Engineer: The target is the bacterial N-6 adenine-specific DNA methylase YitW: MNKKDQIIEEIRKIYDPELPVNIYELGLIYDVTVENDNFAKIKMTLTTPNCPVAESLPKEVKEGAMQVEGIEDVDLELVWDPPWNKDMMSEAAKLELNL

The starting binder is an antibody Fv: VH: QVQLVQSGAEVKKPGASVKVSCKASGYTFTDYTINWMRQAPGQGLEWMGWIHPFLDVRTYADKFQGRVTFTLDTSISTAYMELSRLRSDDTAVYYCARLVAPYYPPDSGKWGQGTLVTVSS VL: DVVMTQSPLSLPVTLGQPASISCRSSQSLLRDDGYTLLHWYLQKPGQSPQLLIYLASNRGWGVPDRFSGSGSGTDFTLKISRVEAEDVGVYYCMQELGKTHTFGQGTKLEIK

Co-folded model of the target and the binder:
């Protein structure tokens, strides 16, 4: 499993505080790239701009990505474009939430 | 200073419906789920379900599926629980609540004061 | 649904003595992020429930340190090191694994 996939597996362990769905299945991760085999770049969003975990959730994502062997630094960018919407959830997440 | 203020006590006949309101203040209403619980006299707490105001997603406990409906009026930060085809064993105090969650401050959870619904003939 | 079983259901205690309440779940409450989705509530007479312990072992806001929670997997314990008169009420464990939540039956603590 390459480093990008290992980062995604760490992110799958991070849950939304209000929904029983991990943030990857929720569609909050817009991009994951690994440069020079040791530097990760992650673009993510939140379900709303006023999310009460706007500070802690991105920190959890960065810390999770740092758990991957060989990753030395992570550049995490919180973005608002495009705005998140529920169609971005995986089909499994939609079924879990009866959507 | 998060607050959840519920509507007043109700007396209903069997077969009727009741709608309990839960008005939120002190936070951004659409950011948090609202859970509904009830407690019959002398009995334990029973979870009825939750609603997410922004996503408009609902989960009902199996026991109440088909009889309970959660609705919202986001313009006044209010959640509603409606229970239909009432029976005498639906007599209970009904609560709305924001529950504590991982990543939240430890004082983030809050319960409403409760609404007594009495079902009698 | 996850079944939560509390014991004892009635707990008479002498003031100043310790108390212990057990809660058992029908399946593990450990989520794959390492959090154990088990909480304890106290409902004092005539009041709404209030949080005591969240995520198995963390005290809620303003909860005295004589209260402690422990356990993992399926077996959990709430302990009160020295019972005071204000501790009278019904104690509930609650699980929130997945999309549904379940309370235990409640343990009524009384001063004898």

Where do they meet?

Analyst: The heavy chain (HC) covers target Pro17, Glu18 and Leu19 and reaches Pro52 and Trp84, while the light chain (LC) meets target Tyr15 and Glu96. Numbering is sequential along each chain. All structures and binding outcomes here are computed, not measured.

Engineer: LC Glu96 has no stable contact with the target. What would you expect from LC Glu96Arg?

Analyst: Expect stronger binding, probably, making this the running best. The arginine only grazes target Pro17 and Glu18, while HC Tyr32 leaves target Glu18 and LC Asp33 leaves target Tyr15. The likely benefit is electrostatic, with a positive charge replacing a negative one near Glu18.

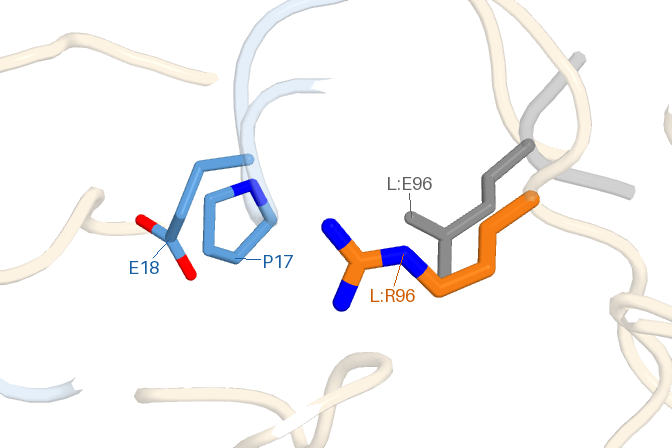
LC Glu96Arg beside target Pro17 and Glu18, with the old side chain gray, the new one orange and the target blue. Each close-up shows one of several predicted models, with close polar atoms joined by dashes; a bond that most other predictions lack is treated as absent in the text.

Engineer: HC Leu55 touches target Leu19, Trp84 and Lys86, and its backbone hydrogen-bonds to that lysine. Does HC Leu55Phe tend to improve or spoil binding?

Analyst: It tends to improve predicted binding, and is kept. Phenylalanine gives up Lys86 but retains Leu19 and Trp84 and adds target Leu26, Thr47 and Met89. The broad ring seems to fill this mostly hydrophobic pocket more completely.

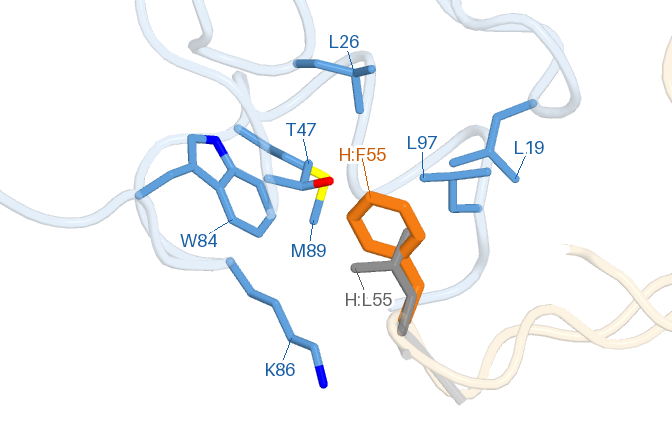
HC Leu55Phe among target Leu19, Leu26, Thr47, Trp84, Lys86 and Met89.

Engineer: HC Ala101 just brushes target Pro17 and Glu18. How would binding shift with HC Ala101Ile?

Analyst: It is predicted to weaken, so alanine stays. Isoleucine rests against both residues, but HC Tyr104 loses its contacts with them, including a hydrogen bond to Glu18. The branched side chain probably crowds out a more useful neighbor.

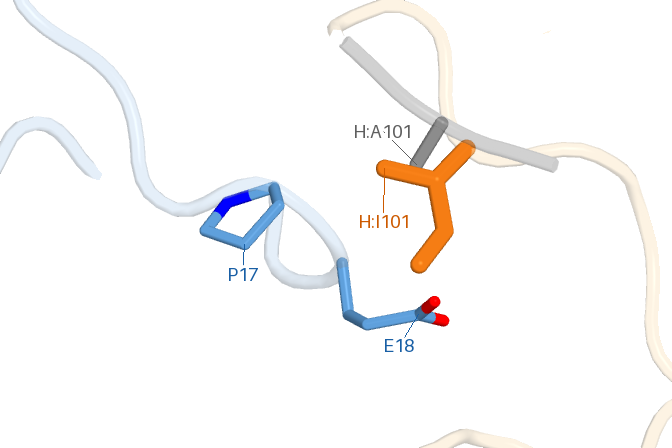
HC Ala101Ile with target Pro17 and Glu18.

Engineer: HC Val57 lies against target Leu99. Does the HC Val57Tyr variant outperform the running best?

Analyst: No, it is predicted to underperform by a wide margin. Tyrosine sits on target Leu97 instead. HC Tyr103 gains target Leu57, but HC Phe54 and Phe55 both lose target Thr47, suggesting that the bulky ring unseats its own loop.

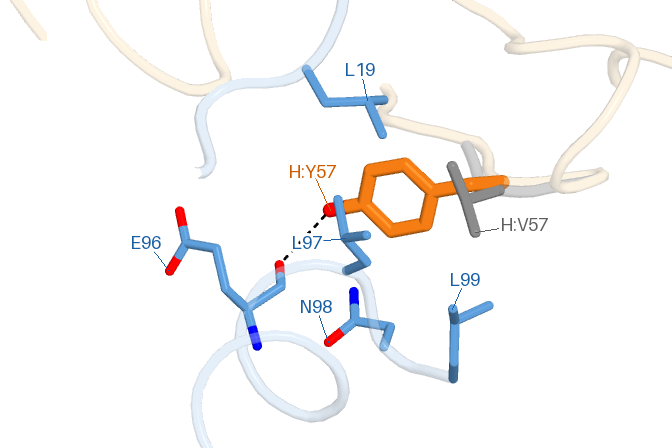
HC Val57Tyr near target Leu19, Leu97 and Leu99.

Engineer: HC Asp31 touches target Pro52. Can HC Asp31Ser be regarded as beneficial?

Analyst: No, it is computed to be inconsequential, and aspartate stays. Serine only skims target Glu18, Thr47, Thr48 and Cys51. Elsewhere, HC Asp56 gains a salt bridge to target Lys86 and LC Arg96 a hydrogen bond to the target Glu18 backbone, while HC Phe54 and LC Lys99 lose some packing. These shifts may cancel.

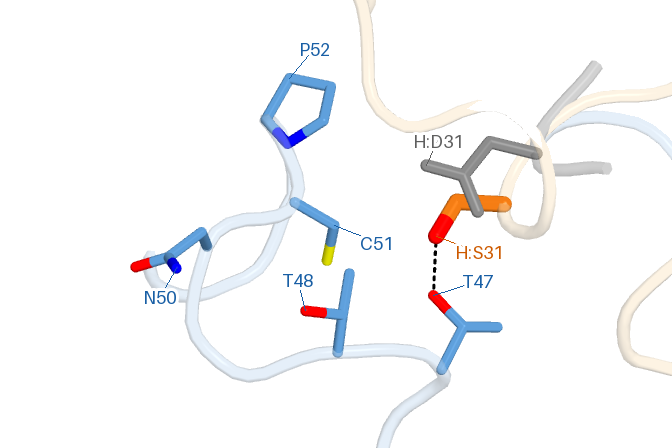
HC Asp31Ser with target Thr47, Thr48, Cys51 and Pro52.

Engineer: LC Lys99 contacts target Pro20 and Glu96. Consider LC Lys99Leu. Does it raise, lower or preserve binding?

Analyst: It raises predicted binding and joins the running best. Leucine lies against target Pro20 and Leu97, nonpolar partners that plausibly suit it better than they suit lysine. HC Asp31 also gains a hydrogen bond to target Thr47 and contact with Thr48 and Cys51, although HC Phe54 leaves target Thr48 and HC Val57 leaves target Leu99.

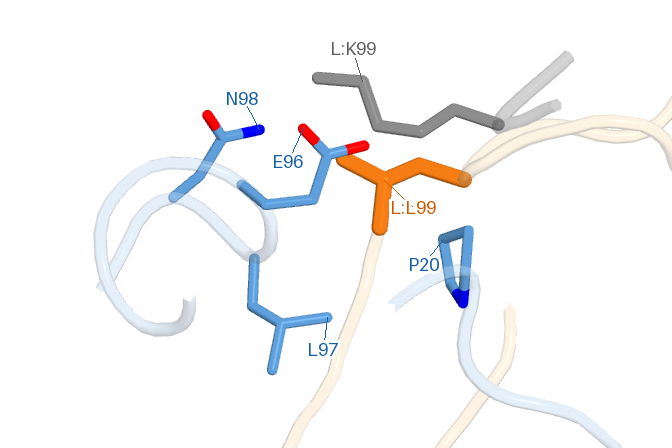
LC Lys99Leu beside target Pro20, Glu96 and Leu97.

Engineer: HC Tyr104 sits against target Pro17, Glu18, Pro52 and Val53, and hydrogen-bonds to Glu18. What would you expect from HC Tyr104Trp?

Analyst: Expect weaker binding, likely, so tyrosine remains. Tryptophan keeps the same partners and the hydrogen bond, and HC His52 even gains target Glu18. The contacts don't explain the loss, though the larger ring may fit less comfortably.

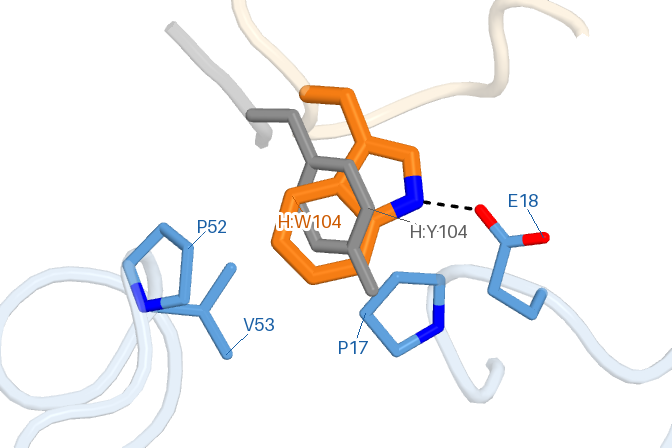
HC Tyr104Trp among target Pro17, Glu18, Pro52 and Val53.

Engineer: HC Gly109 makes no lasting contact with the target. Does HC Gly109Asp improve or spoil binding?

Analyst: It improves modelled binding and is carried forward. Aspartate makes no lasting contact either, so the interface offers no explanation. It might steady the loop, being less flexible than glycine, but that is conjecture.

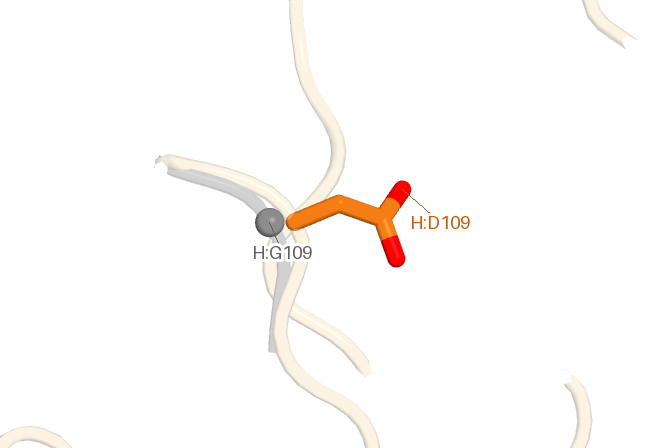
HC Gly109Asp, with no target residue near enough to be drawn.

Engineer: LC Leu99 now rests on target Pro20 and Leu97. How would binding shift with the reversal, LC Leu99Lys?

Analyst: It is expected to weaken, so leucine stays. Lysine keeps Pro20 and hydrogen-bonds to the backbone of target Glu96, and HC Val57 regains target Leu99. Apparently these don't repay the lost hydrophobic contact with Leu97, which agrees with the forward substitution.

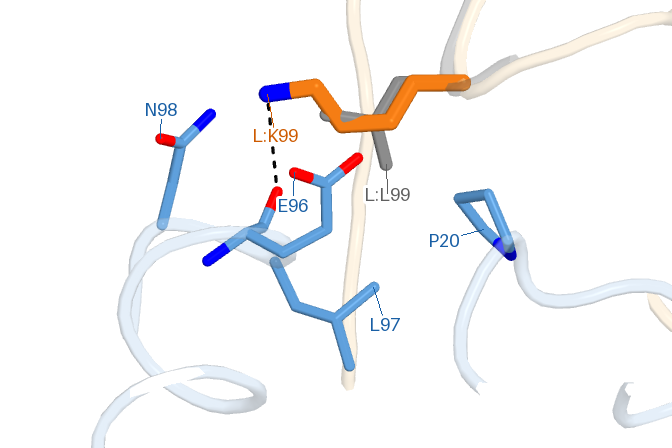
LC Leu99Lys with target Pro20, Glu96 and Leu97.

Engineer: HC Phe55 nestles among target Leu19, Leu26, Leu28, Thr47 and Trp84. Does HC Phe55Met outperform the running best?

Analyst: No, it underperforms in the prediction. Methionine holds Leu19, Thr47 and Trp84 but misses Leu26 and Leu28, and HC Asp31 loses its hydrogen bond to target Thr47. Being hydrophobic seems insufficient here, since methionine, like leucine, lacks the ring's breadth.

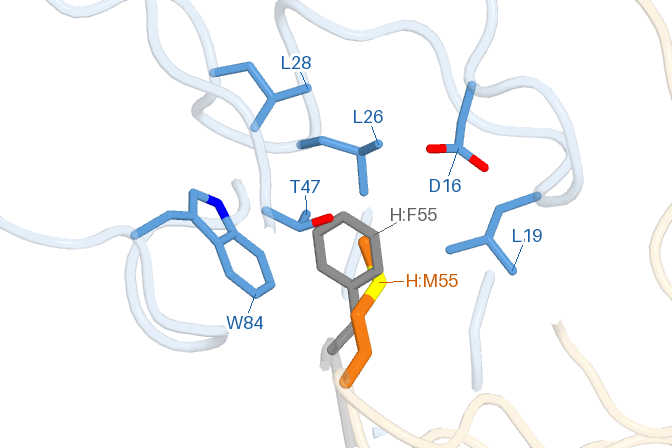
HC Phe55Met among target Leu19, Leu26, Leu28, Thr47 and Trp84.

Engineer: HC Tyr104 still spans target Pro17, Glu18, Pro52 and Val53. Can HC Tyr104Arg be regarded as beneficial?

Analyst: No, it is predicted to be detrimental. Arginine keeps Pro17 and forms a salt bridge with Glu18, but abandons Pro52 and Val53. The charge pair probably cannot replace an aromatic ring's coverage of that nonpolar surface.

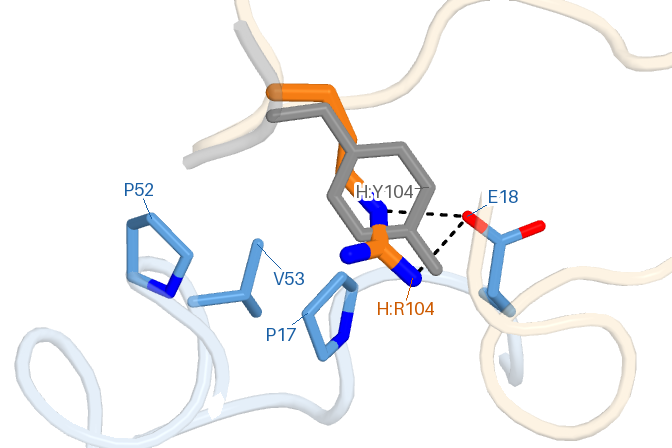
HC Tyr104Arg with target Pro17, Glu18, Pro52 and Val53.

Engineer: HC Asp31 now hydrogen-bonds to target Thr47 and Thr48 and touches Cys51 and Pro52. Consider HC Asp31Ser in this setting. Does it raise, lower or preserve binding?

Analyst: It preserves computed binding, and the running best is unchanged. Serine bonds to both threonines and still touches Cys51. A small polar side chain seems sufficient, with or without negative charge.

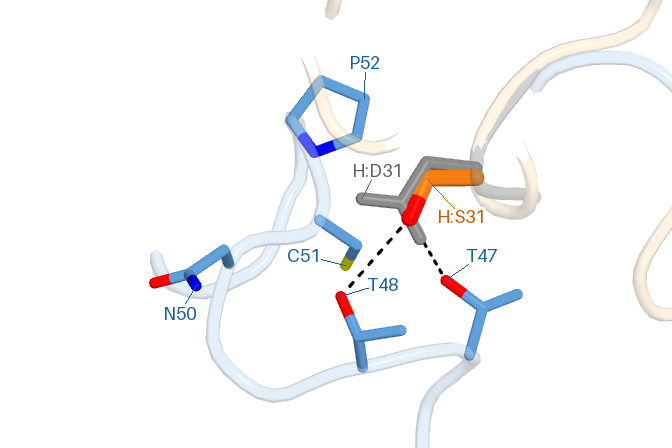
HC Asp31Ser beside target Thr47, Thr48, Cys51 and Pro52.

Engineer: What would you expect from HC Phe55Gly, which removes the ring lying against target Leu19, Leu26, Leu28, Thr47 and Trp84?

Analyst: Expect far weaker binding, so phenylalanine stays. The variant cannot be placed reliably on the target, which leaves no new contacts to describe. Glycine presumably empties the pocket and may also loosen the loop.

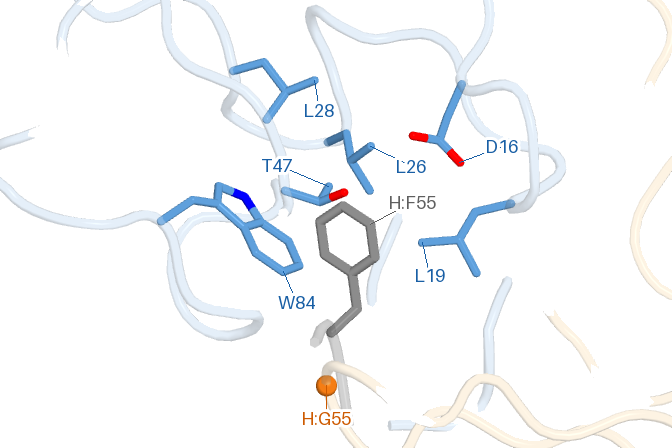
HC Phe55Gly with target Leu19, Leu26, Leu28, Thr47 and Trp84.

Engineer: HC Tyr103 lies along target Val53, Ser56 and Glu60. Does HC Tyr103Lys tend to improve or spoil binding?

Analyst: It tends to improve it in the prediction, giving a new running best. Lysine forms a salt bridge with Glu60 and hydrogen-bonds to the backbone of target Tyr15, while HC Val57 picks up target Leu99. A long side chain tipped with positive charge likely complements this acidic spot better than a ring does.

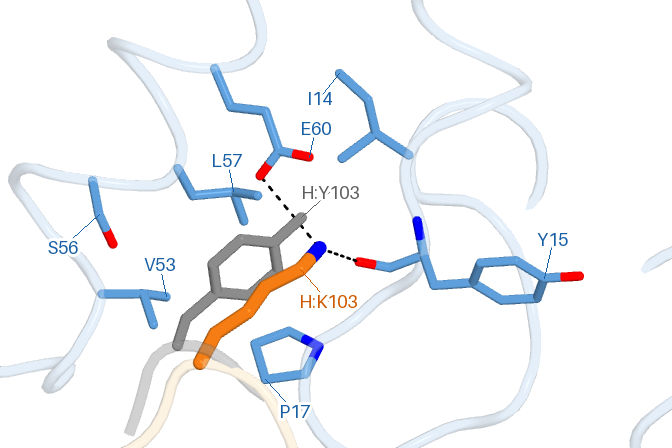
HC Tyr103Lys near target Tyr15, Val53, Ser56 and Glu60.

Engineer: With HC Lys103 linking target Glu60 and the Tyr15 backbone, how would binding shift with HC Lys103Ile?

Analyst: It is predicted to weaken greatly, so lysine is retained. Isoleucine hardly reaches Glu60 and can form neither polar link, and HC Asp31 loses hydrogen bonds to target Thr47 and the Thr48 backbone. This supports the idea that reach and charge matter here.

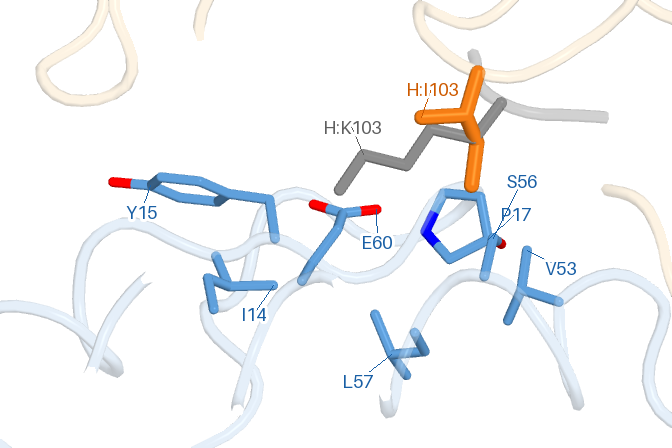
HC Lys103Ile near target Tyr15, Val53 and Glu60.

Engineer: HC Tyr32 leans on target Pro52. Does the HC Tyr32Phe variant outperform the running best?

Analyst: No, they are predicted to perform alike, and tyrosine stays. Phenylalanine makes the same contact, so the ring appears to do the work without needing the hydroxyl.

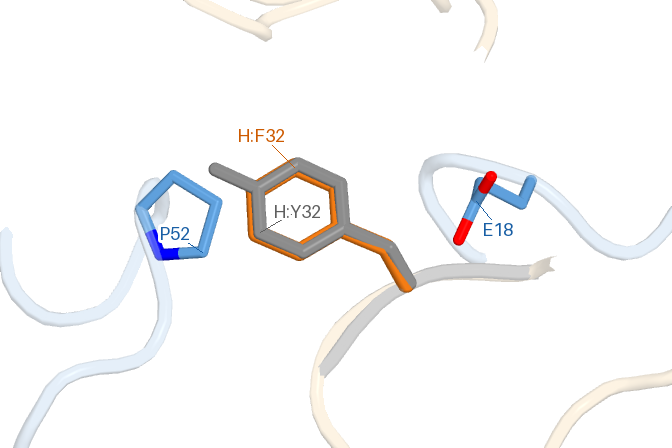
HC Tyr32Phe with target Glu18 and Pro52.

Engineer: HC Arg58 has only glancing contact with target Leu97. Can HC Arg58Ile be regarded as beneficial?

Analyst: No, its computed effect is detrimental. Isoleucine makes no stable target contact. Although HC Phe55 gains target Met89, HC Asp56 loses its backbone hydrogen bond and packing with target Lys86, and HC Val57 loses target Leu99. Arginine may help indirectly by positioning those neighbors.

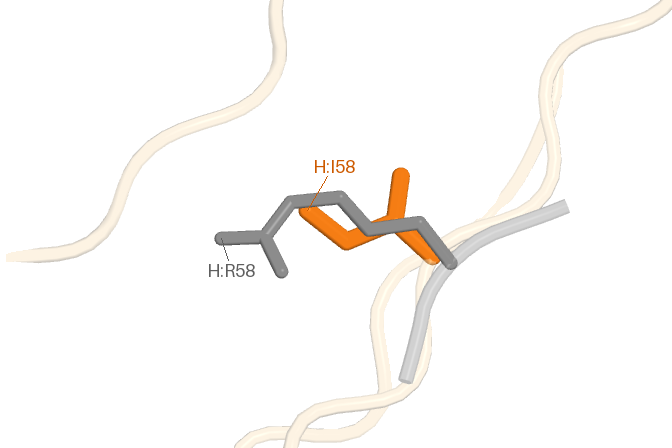
HC Arg58Ile, with no target residue close enough to appear.

Engineer: HC Thr33 touches target Glu18 and hydrogen-bonds to it through both backbone and side chain. Consider HC Thr33Arg. Does it raise, lower or preserve binding?

Analyst: It lowers predicted binding, so threonine remains. Arginine makes a salt bridge with Glu18 and bonds to its backbone, but the threonine's hydrogen bonds are gone, and LC Arg96 shifts from the backbone of target Glu18 to that of Pro17. The compact original arrangement probably suits this glutamate better than an added charge does.

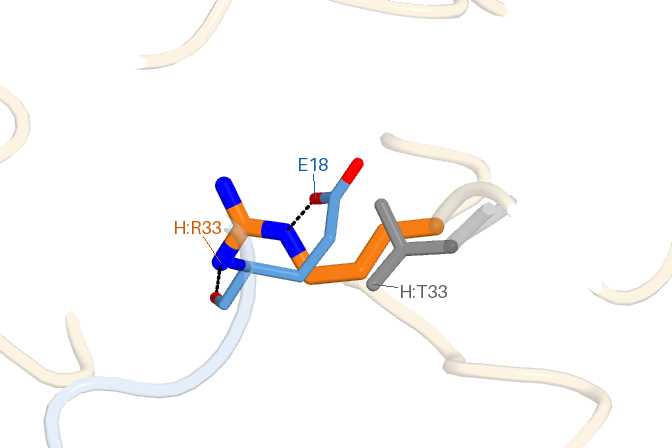
HC Thr33Arg beside target Glu18.

Engineer: Which design is best overall?

Analyst: The one carrying LC Glu96Arg + HC Leu55Phe + LC Lys99Leu + HC Gly109Asp + HC Tyr103Lys. It is predicted to bind far better than the start, with a confidently modelled interface. Its sequence is: VH: QVQLVQSGAEVKKPGASVKVSCKASGYTFTDYTINWMRQAPGQGLEWMGWIHPFFDVRTYADKFQGRVTFTLDTSISTAYMELSRLRSDDTAVYYCARLVAPKYPPDSDKWGQGTLVTVSS VL: DVVMTQSPLSLPVTLGQPASISCRSSQSLLRDDGYTLLHWYLQKPGQSPQLLIYLASNRGWGVPDRFSGSGSGTDFTLKISRVEAEDVGVYYCMQRLGLTHTFGQGTKLEIK

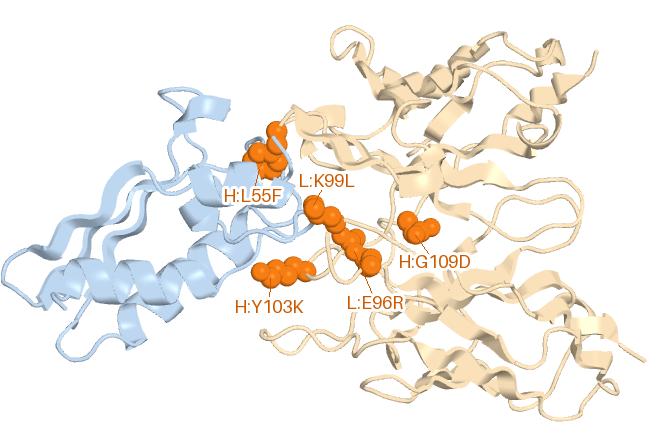
The whole final complex, with the target pale blue, the binder pale orange and side chains that differ from the start as orange spheres.

Engineer: What does this target want from a binder?

Analyst: The predictions favor phenylalanine at HC 55, filling the pocket around target Leu19, Leu26, Leu28 and Trp84, and leucine at LC 99 against target Pro20 and Leu97. Around target Glu18, they favor hydrogen bonding from HC Thr33, arginine at LC 96, and tyrosine at HC 104 extending to target Pro52 and Val53. Lysine suits HC 103, opposite target Glu60, and aspartate is preferred at HC 109 for reasons the contacts don't reveal. HC 31 accepts aspartate or serine, and HC 32 tyrosine or phenylalanine.

They disfavor the added bulk tried at HC 57, 101 and 104, loss of the ring at HC 55, and isoleucine at HC 58 or 103. A salt bridge alone is no guarantee, either: arginine at HC 33 or 104 pairs with target Glu18, yet gives up existing contacts and lowers predicted binding.